Target: Carboxymuconolactone decarboxylase-like domain-containing protein

Target sequence: MNEEKETCQVKQETAAGNREKLSIYENESIRSNIEQLTIELSEQKEFNHFILDEKQKAISTLSSLITKGNCDEELKTHFEQALHIGLSVIEIMEIIKHCTKVAGFPHSINALFIFQNLLDENK

Starting minibinder sequence: MDERTRELFEEAKAEAASEGIRRKIEVDPGITLEEIARIAKGFKRLFADQADRDGLSPEEKERSRRLFRRIFVEKLADFNPEVARIFEEVFA

A model of the two together, with the target as the first chain:
């Protein structure tokens, strides 16, 4: 039994998986959708057994602390951890700005003050 | 931190502050221009106090103030030109 190889058509509807015999397919639309889903799942294989990586978890934690408010010391600690994990200054600023829509400007402004001060302390 | 990064912080603060002002005015239909002017003075002081705590040089303070004022007033003018004029006057 041969597996039919497709040049990667991850953005395309046509692909054959393990099967060589496309002419056997009775419903090309259904098979094409299944093959596309299989390609999309394969592209996600680089995700490990955890769906969220460390950066994604850090984003979630920062967003929660920013929105909760009154967590200045904990927020500063998590900004430090986010930088250590490899989030850039720009990415962290975007997280804070994004939270304004939900948390409101007092929490976002406070977070910007804390983060800016942290960067000044560390030179 | 480098100057580019400081500018990004001022842009972010101005964007967040303008959104906050817009929402405050939208939920308070009875707000007066005098109350808006008091809010504007409070913001000016808040940012000036933060600049002092951050140890900014006079040149840095002025550059940040100009950038913040421009972005902040532009955002407010899209929402309400009279509010923007009050803030521009207070931040002048």
């Amino acid at each position: 039994m041969n597996e039919e190889k497709e040049t990667c058509q991850v953005k395309q509807e046509t692909a054959a998986g393990n099967r060589e015999k496309l002419s056997i397919y009775e419903n090309e639309s259904i098979r094409s959708n299944i093959e596309q889903l299989t390609i999309e799942l394969s592209e996600q294989k680089e995700f490990n057994h955890f769906i969220l990586d460390e950066k994604q978890k850090a984003i979630s934690t920062l967003s929660s602390l920013i929105t909760k408010g009154n967590c200045d010391e904990e927020l500063k600690t998590h900004f430090e951890q986010a930088l250590h994990i490899g989030l850039s200054v720009i990415e962290i600023m975007e997280i804070i700005k994004h939270c304004t829509k939900v948390a409101g400007f007092p929490h976002s402004i406070n977070a910007l003050f804390i983060f800016q001060n942290l960067l000044d302390e560390n030179k | 931190m480098d100057e580019r990064t400081r500018e990004l912080f001022e842009e972010a603060k101005a964007e967040a502050a303008s959104e906050g002002i817009r929402r405050k005015i939208e939920v308070d239909p009875g707000i007066t221009l005098e109350e808006i002017a008091r809010i504007a003075k409070g913001f000016k002081r808040l940012f000036a106090d933060q600049a002092d705590r951050d140890g900014l040089s006079p040149e840095e303070k002025e550059r940040s103030r100009r950038l913040f004022r421009r972005i902040f007033v532009e955002k407010l003018a899209d929402f309400n030109p009279e509010v923007a004029r009050i803030f521009e006057e207070v931040f002048a």

All structures and binding outcomes here are computed rather than measured, and may be mistaken.

## Trial 1

Next to the starting design, the R6S+L46Y variant is predicted to bind about equally well. Serine gives up the salt bridge between binder R6 and target D120, while Y46, on the binder's second helix, reaches target F105, I109 and F113, where leucine had no steady contact. The two effects may cancel, or both may be small. The starting sequence remains the working design.

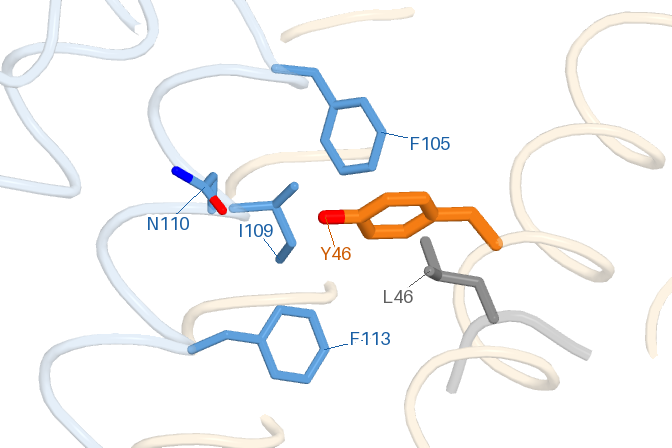
L46Y beside target F105, I109, N110 and F113, with the old side chain gray, the new one orange and target residues blue. Each close-up shows one of several predicted models, with close polar atoms joined by dashes; some don't hold up in repeat predictions, and the text doesn't count them.

## Trial 2

Following K13Y+A16I, the complex shows improved predicted binding. On the binder's first helix, A16 only grazes the target, whereas I16 rests against target K97, T100, F105, S108 and I109. Y13 keeps the lysine's hydrogen bond to target Q116 and adds one to the backbone of F113. Better filling of a largely nonpolar surface is a plausible cause, although the substitutions are not tested separately. Both enter the working design.

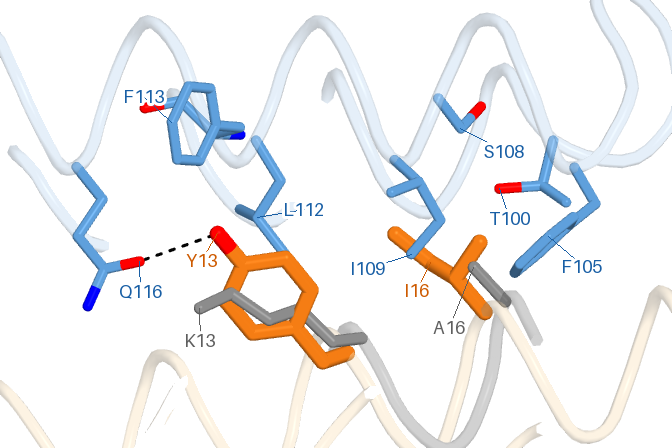
A16I and K13Y with target T100, F105, S108, I109, L112, F113 and Q116.

## Trial 3

Due to F9L+Y13F, the modelled interaction is undermined. Leucine at binder position 9 still meets target M93, L112 and Q116, but falls short of F115 and L119. F13 lacks the tyrosine hydroxyl and loses the hydrogen bonds to target Q116 and the F113 backbone. Either loss could contribute, and neither substitution is kept.

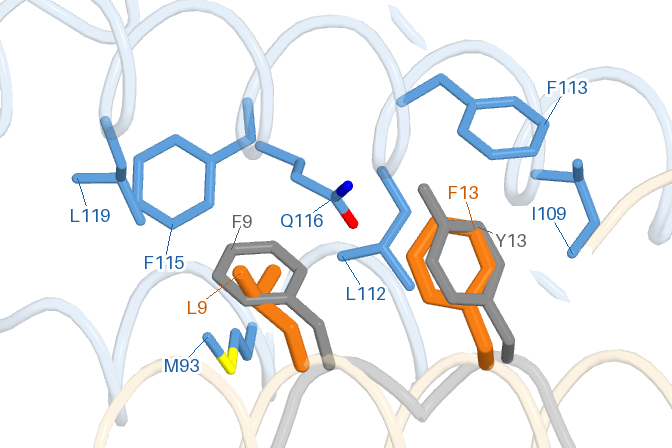
F9L and Y13F with target M93, I109, L112, F113, F115, Q116 and L119.

## Trial 4

As a result of I16Y, predicted affinity decreases sharply. The variant has no reliable placement on the target, so its contacts cannot be interpreted. Tyrosine is probably too bulky for the space that isoleucine occupies between target K97, T100 and I109. Binder I16 stays.

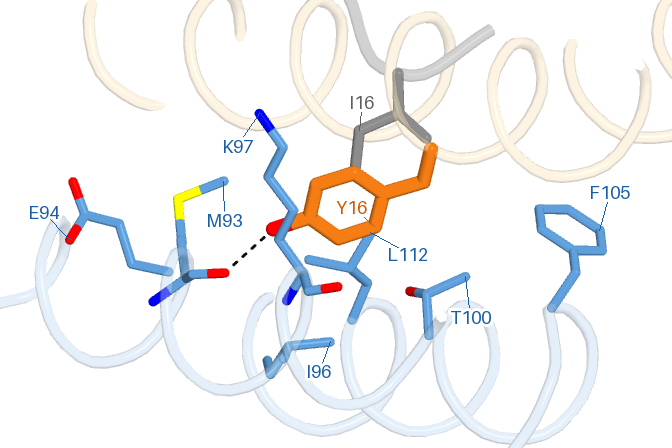
I16Y with target M93, I96, K97, T100, F105 and L112.

## Trial 5

When D54M is applied, binding is expected to strengthen greatly. Binder D54, on the second helix, has no stable partner, while methionine lies against target Q116 and D120. The substitution removes a negative charge near the acidic D120 and supplies a long, flexible nonpolar side chain, and both features may help. D54M joins the working design.

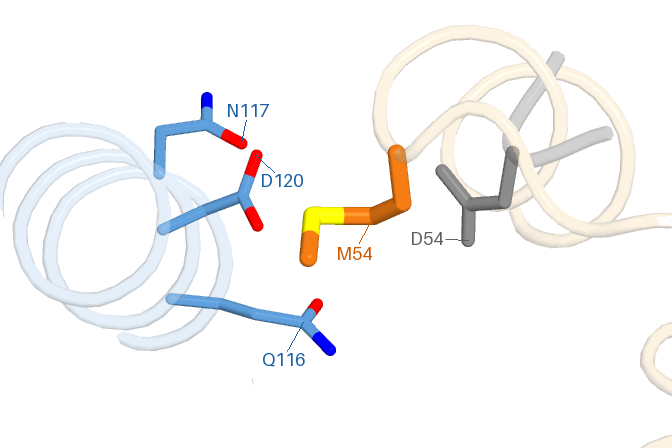
D54M with target Q116, N117 and D120.

## Trial 6

Next to the working design, the I16T+R53P variant is predicted to bind far worse. The smaller, more polar T16 retains target T100, F105 and I109 but loses K97, S108 and L112. P53 touches target F113, where arginine only brushed N117, yet binder L46, F47 and Q50 all lose F113. Proline may distort the second helix, compounding poorer filling at position 16. The pair is discarded.

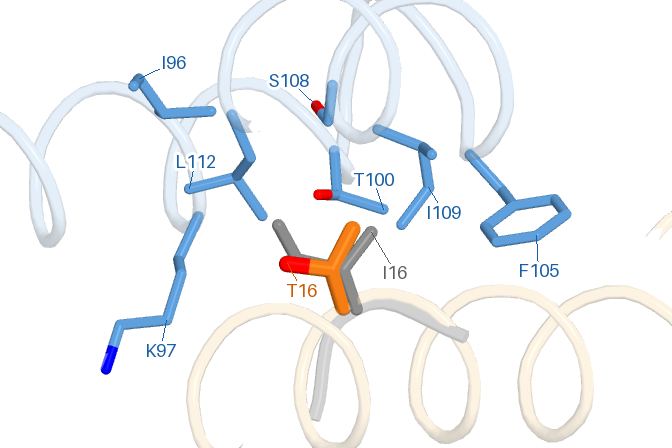
I16T with target I96, K97, T100, F105, S108, I109 and L112.

## Trial 7

Following F43K, the complex shows impaired predicted binding. Lysine still touches target F105, as the phenylalanine does, but binder L46 loses target F113, and binder F47 shifts from I109 and F113 to F105. An unsubstituted ring at position 43 may help seat the second helix on this hydrophobic patch. F43 is retained.

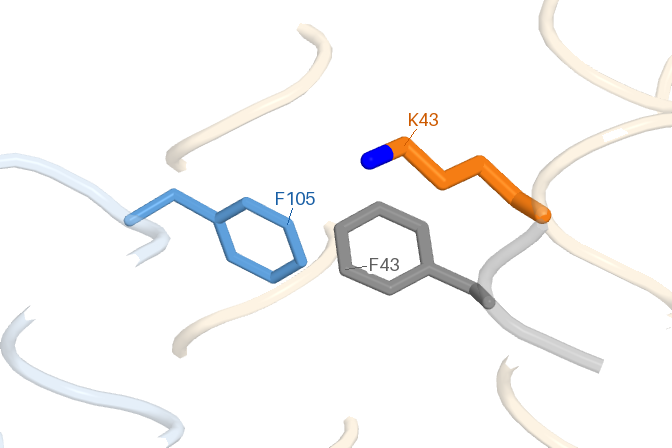
F43K beside target F105.

## Trial 8

Due to F47V, the modelled interaction is severely undermined. Binder F47 lies across target I109 and F113, whereas valine makes no lasting contact. Valine is also hydrophobic, so the loss suggests that this position needs the size and shape of the ring. The working design is unchanged.

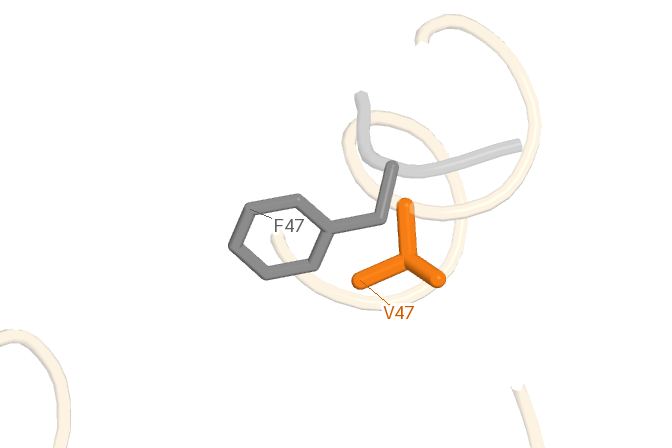
F47V, with the old binder laid onto the new pose and no target residue close enough to draw.

## Trial 9

As a result of Y13Q+I16Q, predicted affinity falls steeply. Binder Q13 keeps target L112 but loses F113 and Q116. Binder Q16 gains a hydrogen bond to target T100 while giving up K97, F105 and L112. That bond probably does not repay the cost of placing an amide on a mostly nonpolar surface, though the effect of each substitution is unresolved. Neither is carried forward.

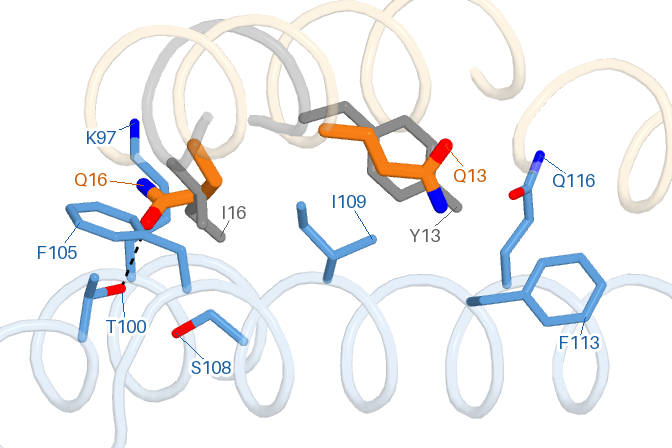
I16Q and Y13Q with target K97, T100, F105, S108, I109, F113 and Q116.

## Trial 10

When F43Y+L46E is applied, binding is expected to weaken. Y43 preserves the contact with target F105, while E46 trades the leucine's contact with target F113 for F105. Further along the helix, binder Q50 loses its hydrogen bonds to target Q116 and N117, and binder M54 leaves D120. Added polarity beside the target's aromatic rings may shift the helix. Both substitutions are dropped.

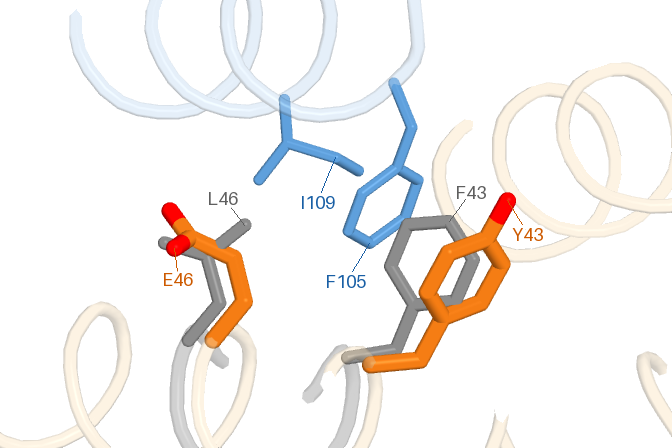
L46E and F43Y with target F105 and I109, the old binder laid onto the new pose.

## Trial 11

Next to the working design, the F9Y+R23Y variant is predicted to bind much worse. Binder Y9 keeps target M93, L112 and Q116 but loses F115 and L119. Binder Y23 forfeits the arginine's hydrogen bond to the backbone of target K101 and finds no steady replacement. The first helix thus loses contacts at both ends of its binding face, and the pair is not adopted.

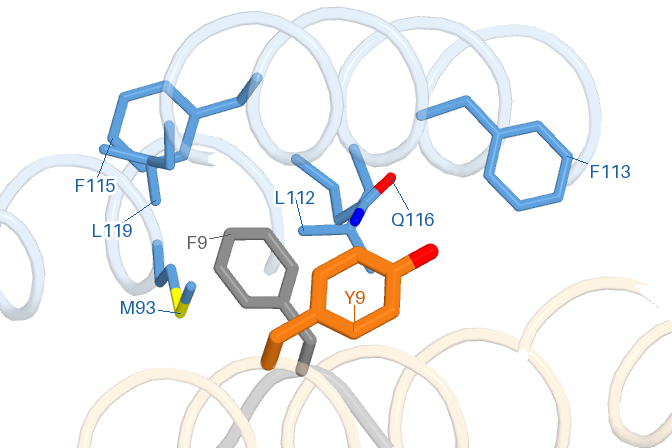
F9Y with target M93, L112, F113, F115, Q116 and L119.

## Trial 12

Following F47V+M54V, the complex shows greatly impaired predicted binding. Binder V47 only skims target F113, and the shorter V54 touches target N117 in place of Q116 and D120. Because F47V alone causes a large decline, this trial says little about the cost of M54V. F47 and M54 stay.

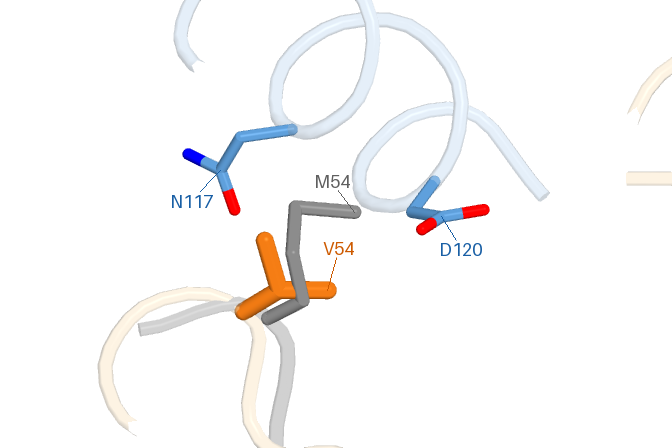
M54V with target N117 and D120, the old binder laid onto the new pose.

## Trial 13

Due to F9Y alone, the modelled interaction is strongly undermined. Target F115 and L119 are again lost, and binder Y13 no longer contacts target Q116. The added hydroxyl appears to fit poorly in this hydrophobic site, and could account for the decline in trial 11 without R23Y. Binder F9 is kept.

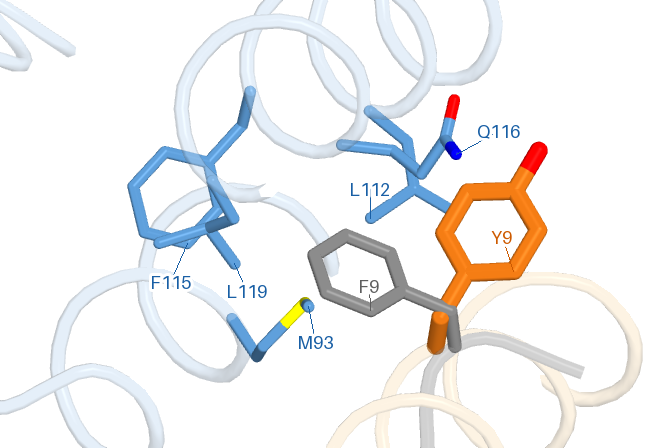
F9Y with target M93, L112, F115, Q116 and L119.

## Trial 14

As a result of F47N, predicted affinity drops markedly. Asparagine holds neither target I109 nor F113, and binder Y13 also loses target L112 and Q116. A small polar side chain fails here as a small nonpolar one does, which supports a need for the large ring. The substitution is rejected.

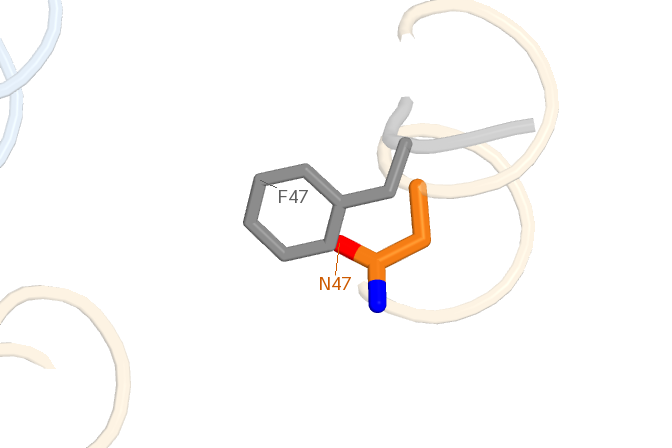
F47N, with the old binder laid onto the new pose and no target residue near enough to show.

## Trial 15

When Y13A+R23Q is applied, binding is expected to strengthen. Alanine gives up the tyrosine's contacts with target F113 and Q116 and only lightly touches I109 and L112. Binder Q23 hydrogen-bonds to the backbone of both target T100 and K101, where arginine reached only K101. Binder A17, E19 and L46 also gain contacts with target F105, T100 and I109, respectively. The gain could come from the glutamine, from closer seating once the bulky ring is gone, or from both. The pair enters the working design.

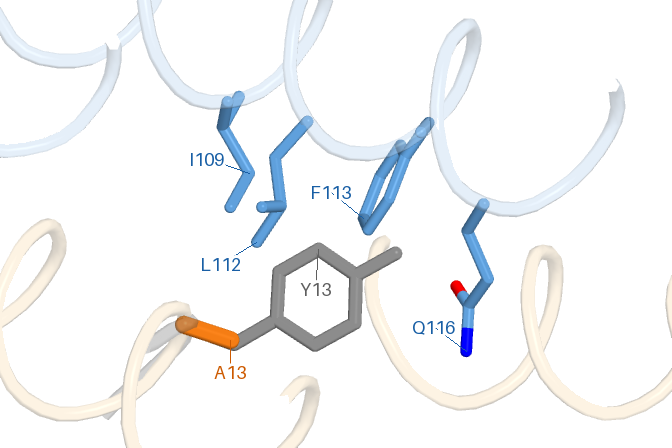
Y13A with target I109, L112, F113 and Q116.

## Trial 16

Next to the working design, the A12S variant is predicted to bind about as well. Serine at binder position 12 meets target K97 and L112 just as alanine does, suggesting that a small hydroxyl is tolerated but adds little. A12 remains.

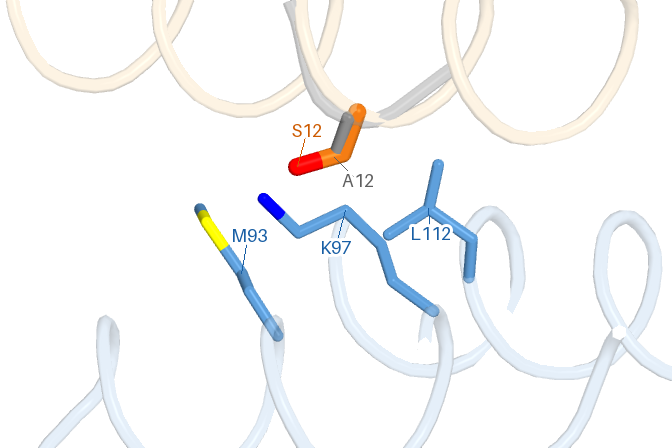
A12S with target M93, K97 and L112.

## Trial 17

Following Q23P+F47L, the complex shows heavily impaired predicted binding. No dependable binding geometry emerges, so any explanation rests on the old contacts. Proline cannot donate the hydrogen bonds that binder Q23 makes to the target backbone and may disturb the first helix. Leucine lacks the ring with which binder F47 covers target F105, I109 and F113. Neither is kept.

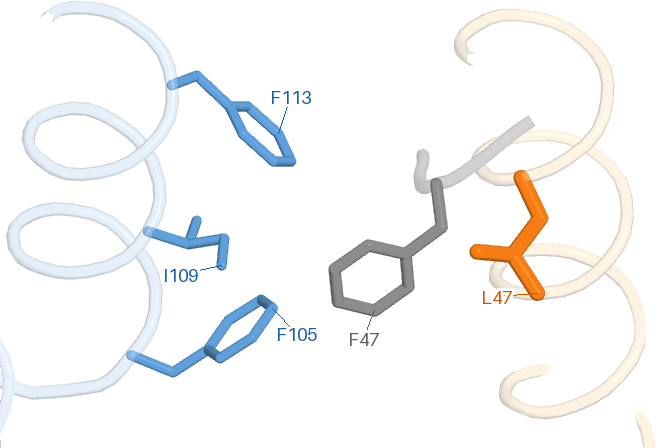
F47L with target F105, I109 and F113, the variant laid onto the earlier design's pose.

## Trial 18

Due to I16D+F47I, the modelled interaction is badly undermined. Again the binder cannot be placed with confidence. Aspartate would put a charge where binder I16 meets target F105, I109 and L112, and isoleucine removes the ring at position 47. Both are plausible causes, and both are discarded.

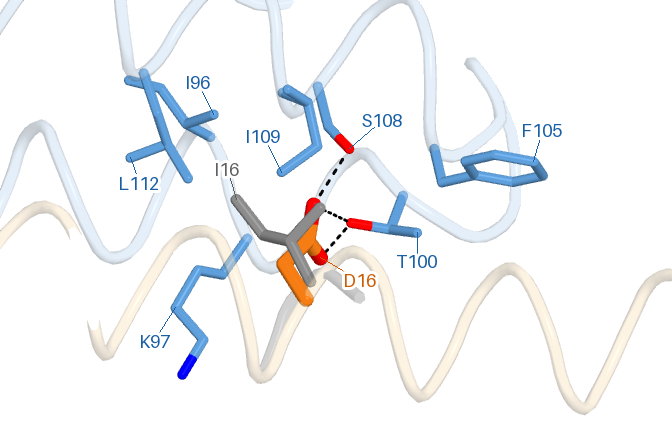
I16D with target I96, K97, T100, F105, S108, I109 and L112.

## Final design and target preferences

The best design is that of trial 15, which differs from the start by K13A+A16I+R23Q+D54M. It is predicted to bind far better than the starting design, with a confidently modelled interface.

Final sequence: MDERTRELFEEAAAEIASEGIRQKIEVDPGITLEEIARIAKGFKRLFADQADRMGLSPEEKERSRRLFRRIFVEKLADFNPEVARIFEEVFA

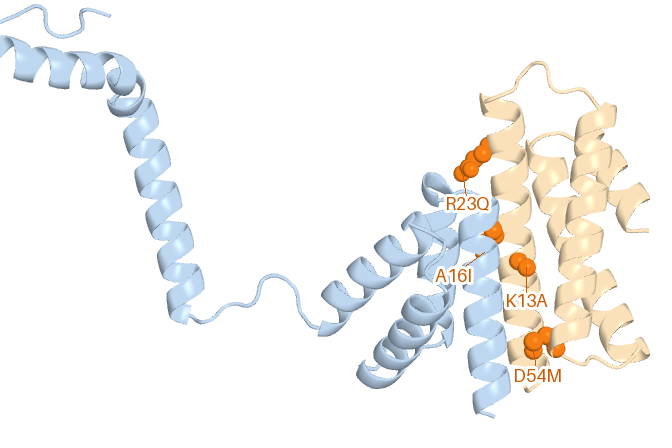
The whole final complex, with the target pale blue, the binder pale orange and side chains that differ from the start as orange spheres.

The predictions favor two binder helices that cover the target's hydrophobic surface with closely fitted side chains. On the first, they favor phenylalanine at position 9, against target M93, L112, F115 and L119, and isoleucine at 16, against target K97, F105, I109 and L112. On the second, they favor phenylalanine at 43 and especially 47, over the patch formed by target F105, I109 and F113, and methionine rather than aspartate at 54, beside target Q116 and D120.

Polar contacts border this core: binder E15 pairs with target K97, binder Q23 with the backbone of T100 and K101, and binder Q50 with Q116 and N117. Position 12 accepts alanine or serine, and position 13 needs no large side chain, at least alongside Q23.

The predictions argue against tyrosine at 9 or 16, lysine at 43, and smaller side chains at 47. Polar or charged residues at 16, glutamate at 46 and prolines within the helices also appear unfavorable, although these occur only in paired substitutions.